The target was a Bro-N domain-containing protein with the sequence: MNTEQALVAFEDYKIRRFYDARDETWYFSVIDIVAALTDSVNPRDYWFKMKIRVKTEAGLELSTICRQLKMKSPDGKMRATDCSDVKGLLRIIQSIPSPKALSYAAWRSEEVDLPLRTT

The starting design was a 71-residue, three-helix minibinder: SEEEEAQTMIVLILIRIYRLMNEFAGSEEFQRIVRRYLRVVRNEDGRYDLEELRAIAREFREFVREQRRRQ

Computed backbone of the complex, before any changes:
């Protein structure tokens, strides 16, 4: 039931997450992040299409930076869900068709280029 | 733990930046706060400064409050 607590912090967006104490790392549901970032009515479909496009156009398998975790879906069933840590999320976000601001001067400067991405 | 909390804060601030960007991308004040955030997340030693992230989150809240007050 981690969605209600995240709601207060996420301006009404529910982001599922799992803490793995072994590596001291939070993993976040990629579909929930995509929903929060894009307002997509079908974030599952959006993520699926994005994985295909990035593989086709750049040869990058986005699923390799994800970890599948069983998480509770809205219907109450536990389902395998692509999850990623902070570094992986930063890399995935660079592959979302850029919102105007993410491609803006702050992101385009060589001094602030994210180290998790190869060109 | 502080590291655990920092990781969550990074994601929360990122979502807020993305949501605010459609409205405030042209604001120099907004861009400055985004650059402050980017310096934190490019941390080379793998530990994130939680107090700096809290300050950044507060700065975004204050920025939004000021913009809404003028409306």
């Amino acid at each position: 039931m981690n969605t209600e607590q995240a709601l207060v912090a996420f301006e009404d967006y529910k982001i599922r997450r799992f803490y793995d104490a072994r590596d001291e790392t939070w993993y976040f549901s990629v579909i929930d992040i995509v929903a929060a970032l894009t307002d997509s009515v079908n974030p599952r479909d959006y993520w699926f299409k994005m994985k295909i496009r990035v593989k086709t156009e750049a040869g990058l398998e986005l699923s390799t930076i994800c970890r599948q975790l069983k998480m509770k879906s809205p219907d109450g069933k536990m389902r395998a869900t692509d999850c990623s840590d902070v570094k992986g999320l930063l890399r995935i976000i660079q592959s979302i068709p850029s919102p105007k601001a993410l491609s803006y001067a702050a992101w385009r400067s060589e001094e602030v280029d994210l180290p998790l991405r190869t060109t | 733990s502080e590291e655990e909390e920092a990781q969550t804060m990074i994601v929360l601030i990122l979502i807020r930046i993305y949501r605010l960007m459609n409205e405030f991308a042209g604001s120099e004040e907004f861009q400055r706060i985004v650059r402050r955030y980017l310096r934190v997340v490019r941390n080379e030693d793998g530990r994130y400064d939680l107090e700096e992230l809290r300050a950044i989150a507060r700065e975004f809240r204050e920025f939004v409050r000021e913009q809404r007050r003028r409306q």

The site centered on a hydrophobic surface formed by target Phe10, Phe28, Leu37, Val86, Leu89 and Ile93, bordered by polar residues including Tyr13, Arg17 and Asp39. The binder's first helix lay across it, and the second reached toward target Tyr104 and Trp107. All structures and binding effects here were computed, not measured. Each mutant was made from the current lead, the best design up to that point.

The first mutant was L12F/R19Y/L38Y. Binder Leu12 had touched target Phe10, Arg19 had bonded to target Tyr13 and Asp39, and Leu38 had rested near target Trp107. With these mutations, predicted binding weakened sharply. No reliable complex emerged, so crowding by the new rings and loss of the salt bridge were only possible causes.

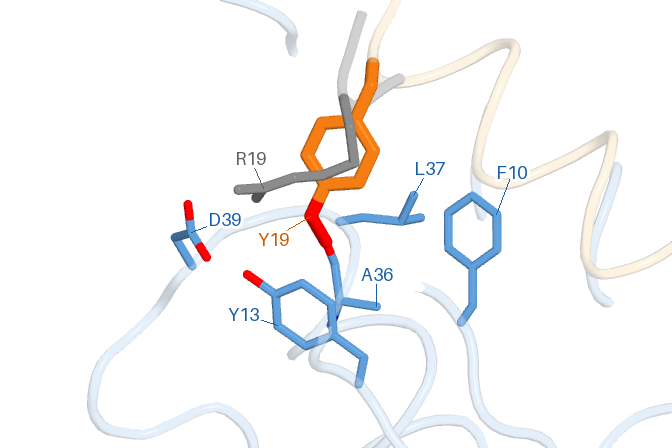
R19Y near target Tyr13 and Asp39, with the old side chain gray, the new one orange and target residues blue. These views use one predicted model apiece and draw its polar contacts as dashes; a bond that most other predictions lack is treated as absent in the text.

In T8V/Y18K/R19K, binder Arg19 changed along with Thr8, which had hydrogen-bonded to target Arg17, and Tyr18, which had touched target Leu37, Pro99 and Leu102. The set was about neutral for predicted binding, and the starting design stayed. Val8 met target Trp26 and Lys18 kept target Leu37, but Lys19 formed no salt bridge. Gains and losses may have cancelled.

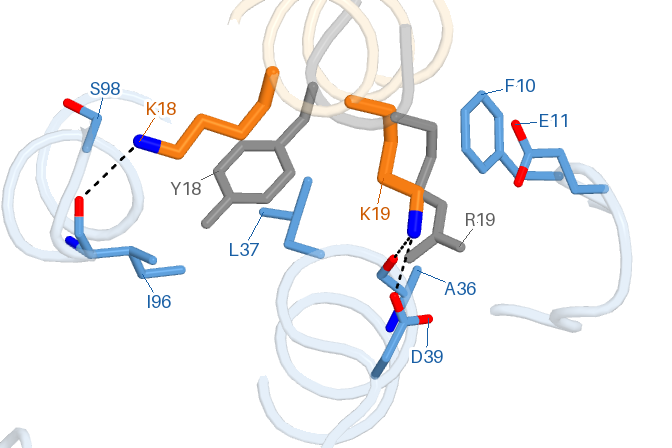
Y18K/R19K near target Ala36, Leu37 and Asp39.

L12R/N22P/R61A replaced binder Leu12, which lay against target Phe10, and two residues without steady target contacts. Relative to the current lead, this was predicted to be a far better binder, and all three mutations were carried forward. Arg12 still lay on Phe10, but the binder shifted, bringing its Val34 and Tyr37 onto target Leu90 and Val86, respectively. Arginine may suit a partly exposed ring, and proline may have stiffened the loop, but neither was tested alone.

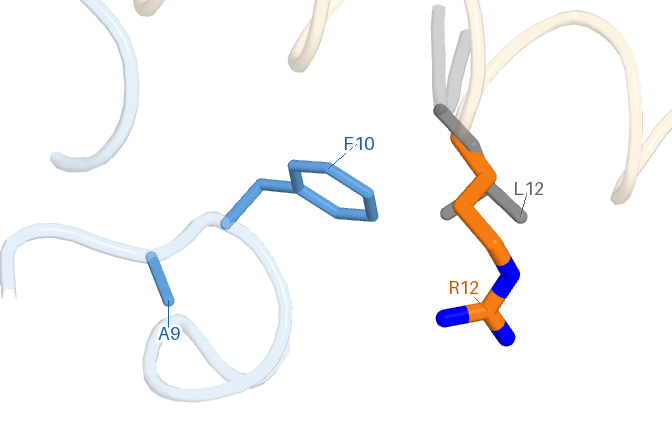
L12R beside target Ala9 and Phe10.

R12M/R16V/G46K altered two binder arginines resting on target Phe10 and a glycine that grazed target Asp23. In this mutant, modelled binding was much weaker than in the current lead. Met12 touched target Leu7 and Phe10, but Val16 and Lys46 found no steady partner, and the second helix lost contacts with target Val86 and Lys87. That displacement probably outweighed the added packing.

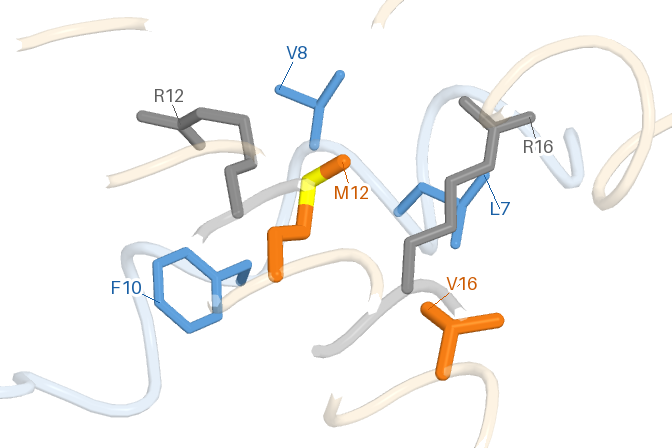
R12M/R16V near target Leu7, Val8 and Phe10.

Next came R19Q/V34A/R42Q. Binder Arg19 had paired with target Asp39, Val34 had touched target Leu90, and Arg42 now bridged target Asp23 and Asp85. With these mutations, predicted binding fell steeply. Both glutamines only brushed the target, and Ala34 moved to target Trp107. Neutral amides cannot form salt bridges, which likely loosened both charged anchors.

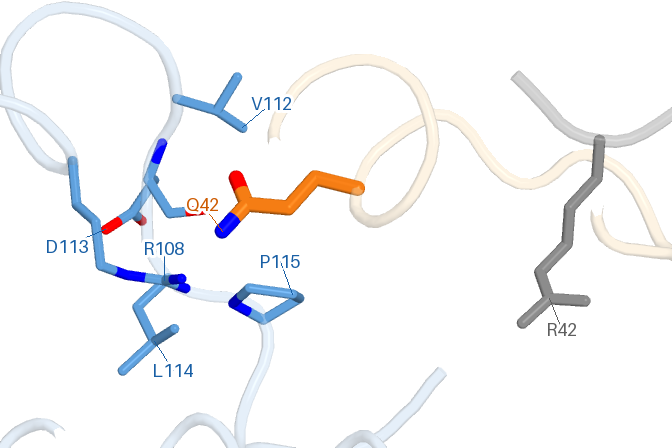
R42Q near target Val112 and Leu114, with the old binder laid onto the new pose.

R19K/R47N/E51A changed binder Arg19 again, together with Arg47, which paired with target Glu24, and Glu51, which had no steady target partner. The set counted as a loss for predicted binding. Lys19 kept the salt bridge to target Asp39, whereas Asn47 merely skimmed target Glu24, making that lost charge pair a plausible cause.

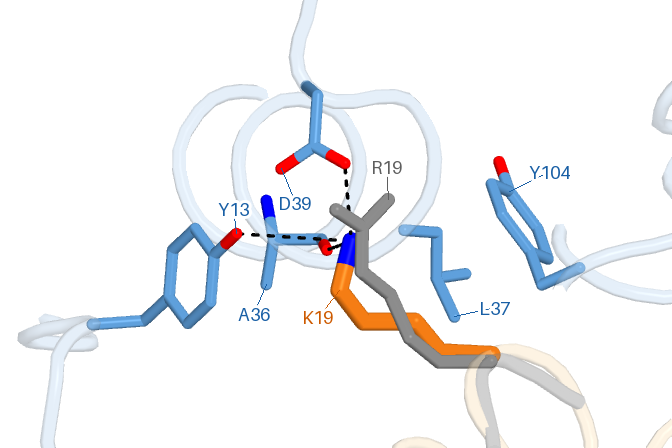
R19K near target Tyr13, Ala36 and Asp39, with the old binder laid onto the new pose.

In L14F/L20F/Y48R, binder Leu14 had nestled against target Leu90 and Ile93, Leu20 had touched target Phe10, and Tyr48 had hydrogen-bonded to target Asp85. Compared with the current lead, the mutant was predicted to be a far poorer binder. It could not be placed with confidence. The phenylalanines may have been too bulky, or Arg48 may have been repelled by target Lys87.

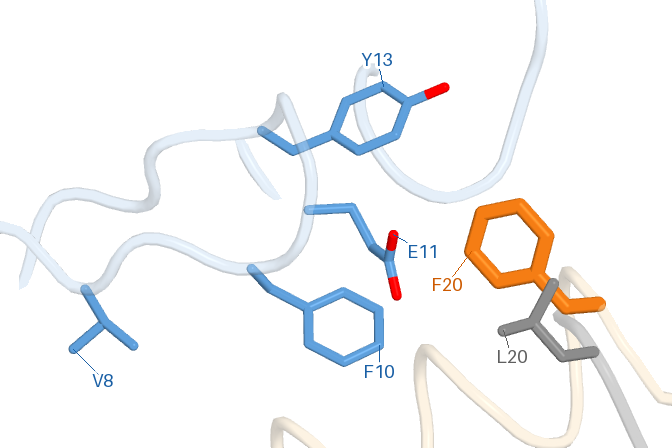
L20F near target Phe10, Glu11 and Tyr13.

R12K/I15V/Q31S shortened three binder side chains. Arg12 had touched target Phe10, Ile15 had reached target Phe10, Ile15 and Ala36, and Gln31 had met target Trp107. In this mutant, computed binding was weaker than in the current lead. Lys12 stayed on Phe10, Val15 touched target Phe10 and Leu37, and Ser31 lost contact. The smaller residues probably filled the interface less well.

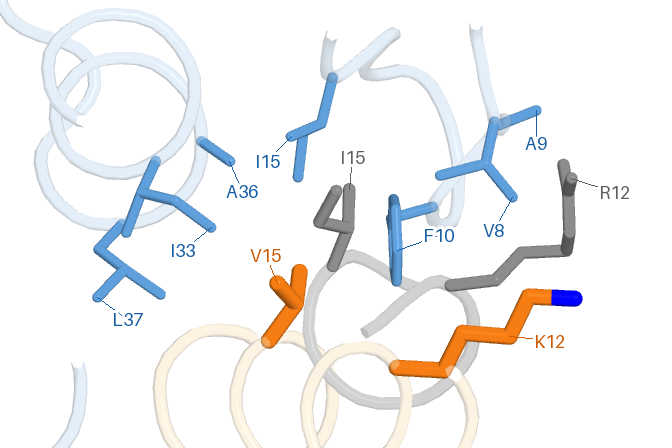
I15V/R12K near target Phe10, Ile15, Ala36 and Leu37.

R19N/P22V/R42L replaced the binder arginines that paired with target Asp39, Asp23 and Asp85, plus a loop proline with no steady contact. With these mutations, predicted binding weakened greatly. No dependable pose remained, but the result was consistent with a need for positive charge opposite those aspartates.

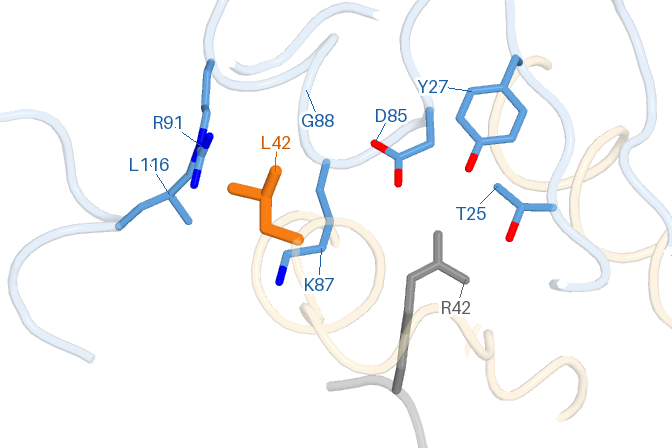
R42L near target Thr25, Tyr27 and Asp85, with the mutant laid onto the earlier design's pose.

E4D/V34I/L38F changed binder Glu4, which now lacked a steady partner, and enlarged Val34 and Leu38, both against target Leu90. This was a setback for predicted binding. Yet Asp4 bonded to target Trp26, Ile34 kept Leu90, and Phe38 spread onto target Lys87 and Arg91. Although the pose shifted and binder Ile15 left target Ile15, the contacts did not clearly explain the decline.

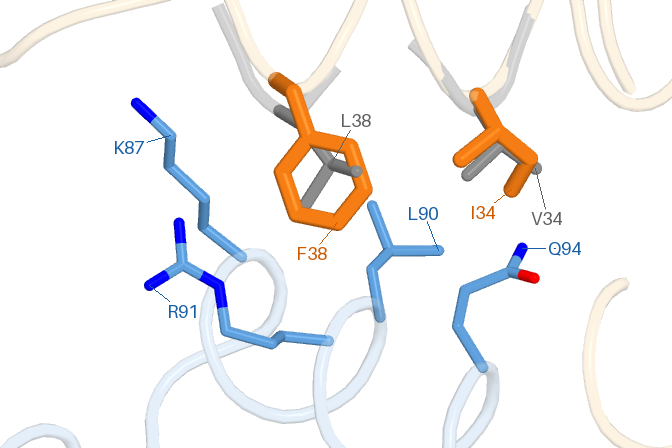
L38F/V34I near target Lys87, Leu90 and Arg91, with the old binder laid onto the new pose.

S1R/E3P/E23R involved only binder loop residues without steady target contacts. Relative to the current lead, it gave a poorer predicted binder. Arg1 gained a salt bridge to target Glu24, but binder Val34 and Tyr37 lost their packing on target Val86, Lys87 and Leu90. An exposed charge pair may have been poor compensation.

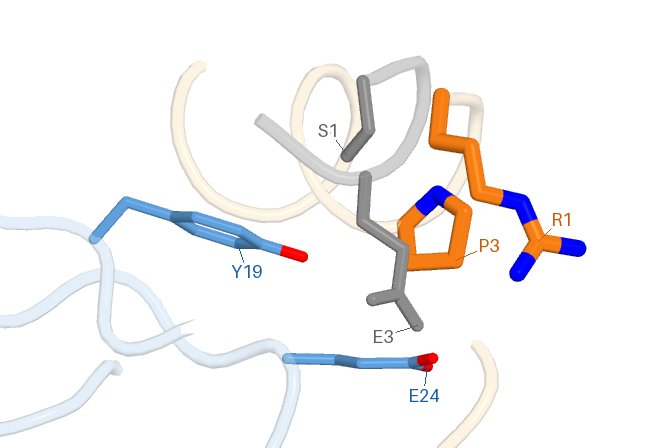
E3P/S1R near target Tyr19 and Glu24.

I15L/R19N/E23R changed the unengaged binder Glu23 along with Ile15, seated by target Phe10 and Ala36, and Arg19, bonded to target Tyr13 and Asp39. In this mutant, modelled binding was far weaker than in the current lead. Leu15 touched target Phe10 and Leu37, while Asn19 only grazed target Glu11. Asparagine probably lacked the reach and charge to hold Asp39.

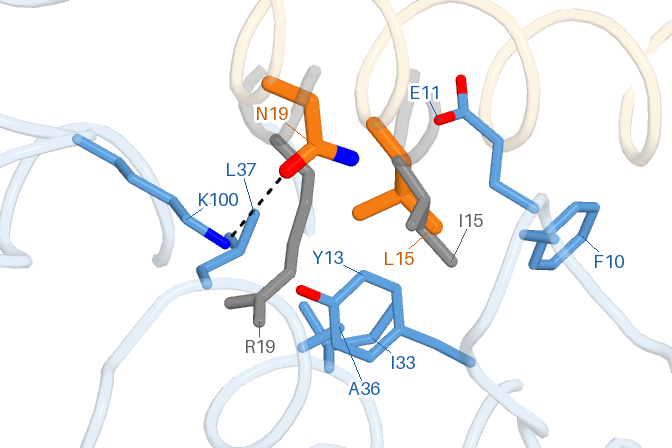
I15L/R19N near target Phe10, Glu11, Tyr13 and Leu37.

In E4D/I10V/L14K, binder Glu4 had been free, Ile10 had touched target Val86, and Leu14 had lain against target Leu90 and Ile93. With these mutations, predicted binding dropped sharply. No convincing complex formed, plausibly because burying lysine's charge among hydrocarbon side chains is costly.

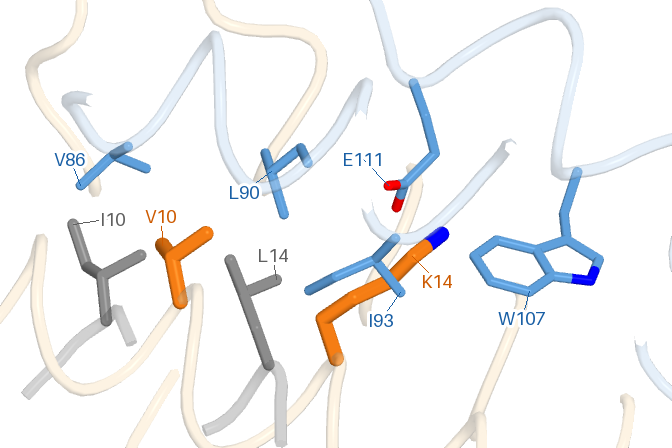
L14K/I10V near target Val86, Leu90 and Ile93.

Q7L/V40W/R42K followed. Binder Gln7 had hydrogen-bonded to the backbone of target Glu24 and Trp26, Val40 had made a backbone bond to target Lys87, and Arg42 had held target Asp23, Thr25 and Asp85. The set was a heavy loss for predicted binding. Leu7 touched target Trp26 and Val86 without hydrogen bonding, Trp40 disengaged, and Lys42 made no salt bridge. Position 42 may need arginine's branched tip as well as its charge.

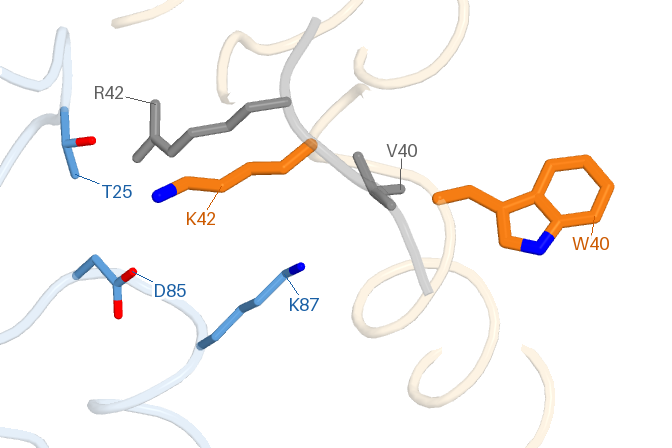
R42K/V40W near target Thr25, Asp85 and Lys87, with the old binder laid onto the new pose.

E4F/Q7W/Y48L replaced the binder's free Glu4, its backbone-binding Gln7, and Tyr48, the partner of target Asp85 and Lys87. Against the current lead, the mutant was predicted to bind far more poorly. Its placement was uncertain, but the new side chains seemed unable to reproduce the old hydrogen bonds.

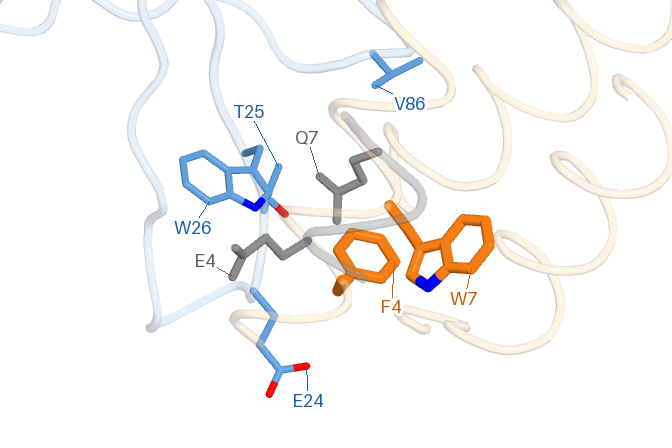
Q7W/E4F near target Glu24 and Trp26, with the mutant laid onto the earlier design's pose.

V11I/R19Q/E23K changed binder Val11, which touched target Phe28, Arg19, which paired with target Asp39, and the unengaged Glu23. Here computed binding was much weaker than in the current lead, and no trustworthy pose emerged. Losing the charge at position 19 was again a likely factor, though Ile11 might also have crowded the interface.

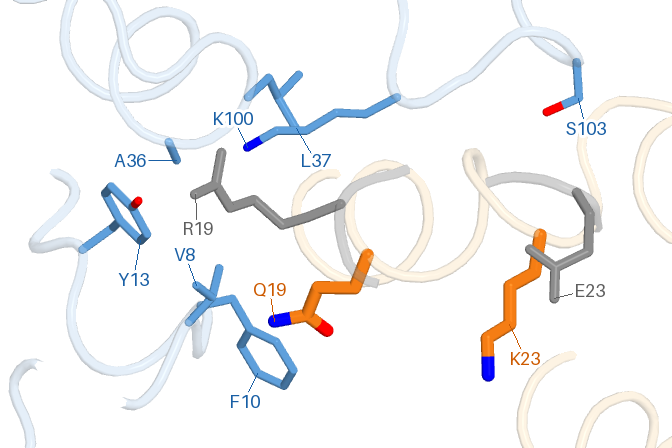
R19Q/E23K near target Tyr13, Ala36 and Lys100, with the mutant laid onto the earlier design's pose.

In E3P/R12V/L14I, binder Glu3 had been free, Arg12 had covered target Phe10, and Leu14 had met target Leu90 and Ile93. With these mutations, predicted binding weakened. Pro3 reached target Tyr19 and Trp26, and Ile14 kept leucine's partners, but Val12 scarcely reached Phe10. That lost packing, and the lower helix propensity of β-branched residues, may have contributed.

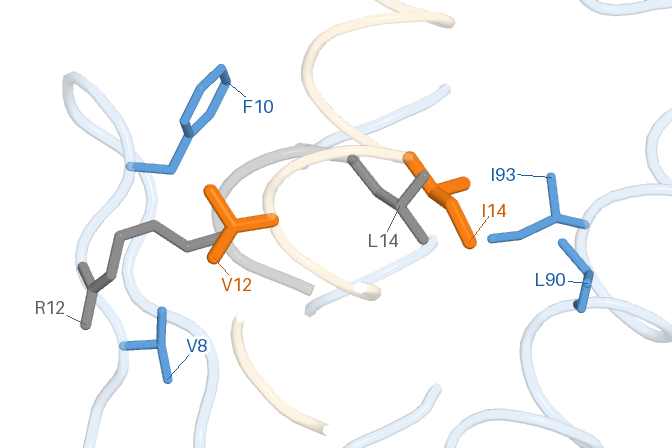
L14I/R12V near target Phe10, Leu90 and Ile93.

Y18K/R19K/F60L replaced binder Tyr18, now touching only target Ile93, Arg19, bonded to target Tyr13 and Asp39, and Phe60, which had no steady target contact. The set was a win for predicted binding and became the current lead. Lys18 lay along target Leu37, Ile93, Ile96 and Ser98, hydrogen-bonding to the backbone of Ile93 and Ile96. Lys19 kept arginine's partners and bonded to the backbone of target Ala36. The same lysines had made none of these bonds in T8V/Y18K/R19K, so their value probably depended on the pose or the accompanying mutations.

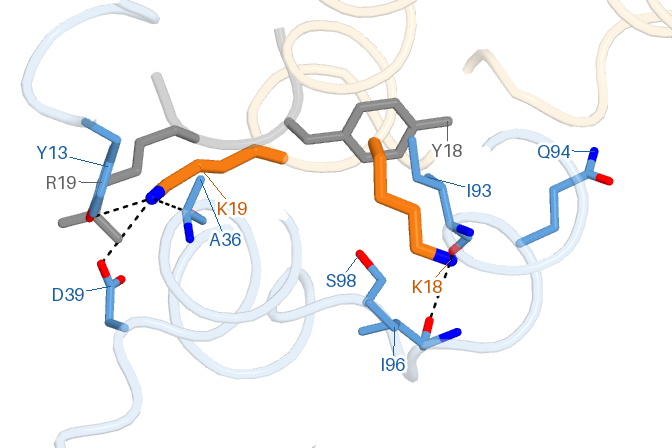
Y18K/R19K near target Tyr13, Ala36, Asp39, Ile93 and Ile96.

The best design overall thus carried L12R/Y18K/R19K/N22P/F60L/R61A and was predicted to bind far better than the start. Its sequence was: SEEEEAQTMIVRILIRIKKLMPEFAGSEEFQRIVRRYLRVVRNEDGRYDLEELRAIARELAEFVREQRRRQ

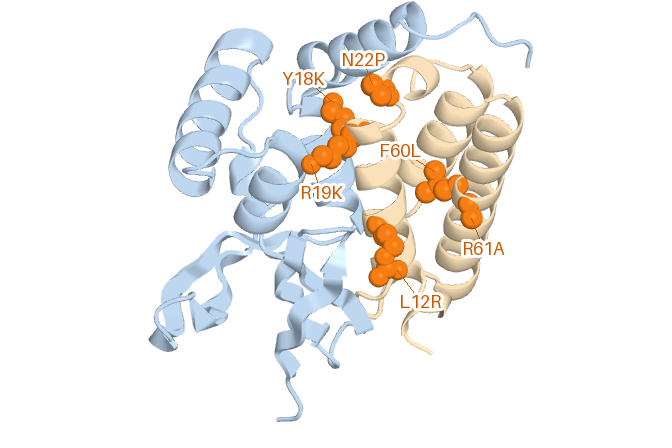
The final complex, with the target pale blue, the binder pale orange and side chains that differ from the start as orange spheres.

For this target, the predictions favored a helix presenting modest aliphatic side chains, binder Val11, Leu14 and Ile15, to the hydrophobic surface spanning target Phe10 and Ile93. Long, positive side chains suited its edges: Arg12 over target Phe10, Lys18 reaching the backbone of target Ile93 and Ile96, and lysine or arginine at position 19 facing target Asp39. Binder Gln7 and Thr8 supplied further hydrogen bonds, Tyr37 and Leu38 held the target helix around Lys87 and Leu90, and Arg42, Arg47 and Tyr48 engaged the acidic patch of target Asp23, Glu24 and Asp85.

The predictions disfavored neutral residues at position 19, replacement of Arg42, hydrophobic residues at position 7, and charge or aromatic bulk at position 14. Nor did they reward peripheral contacts gained at the expense of central packing. Because every mutant combined several mutations, each of these preferences remained an inference.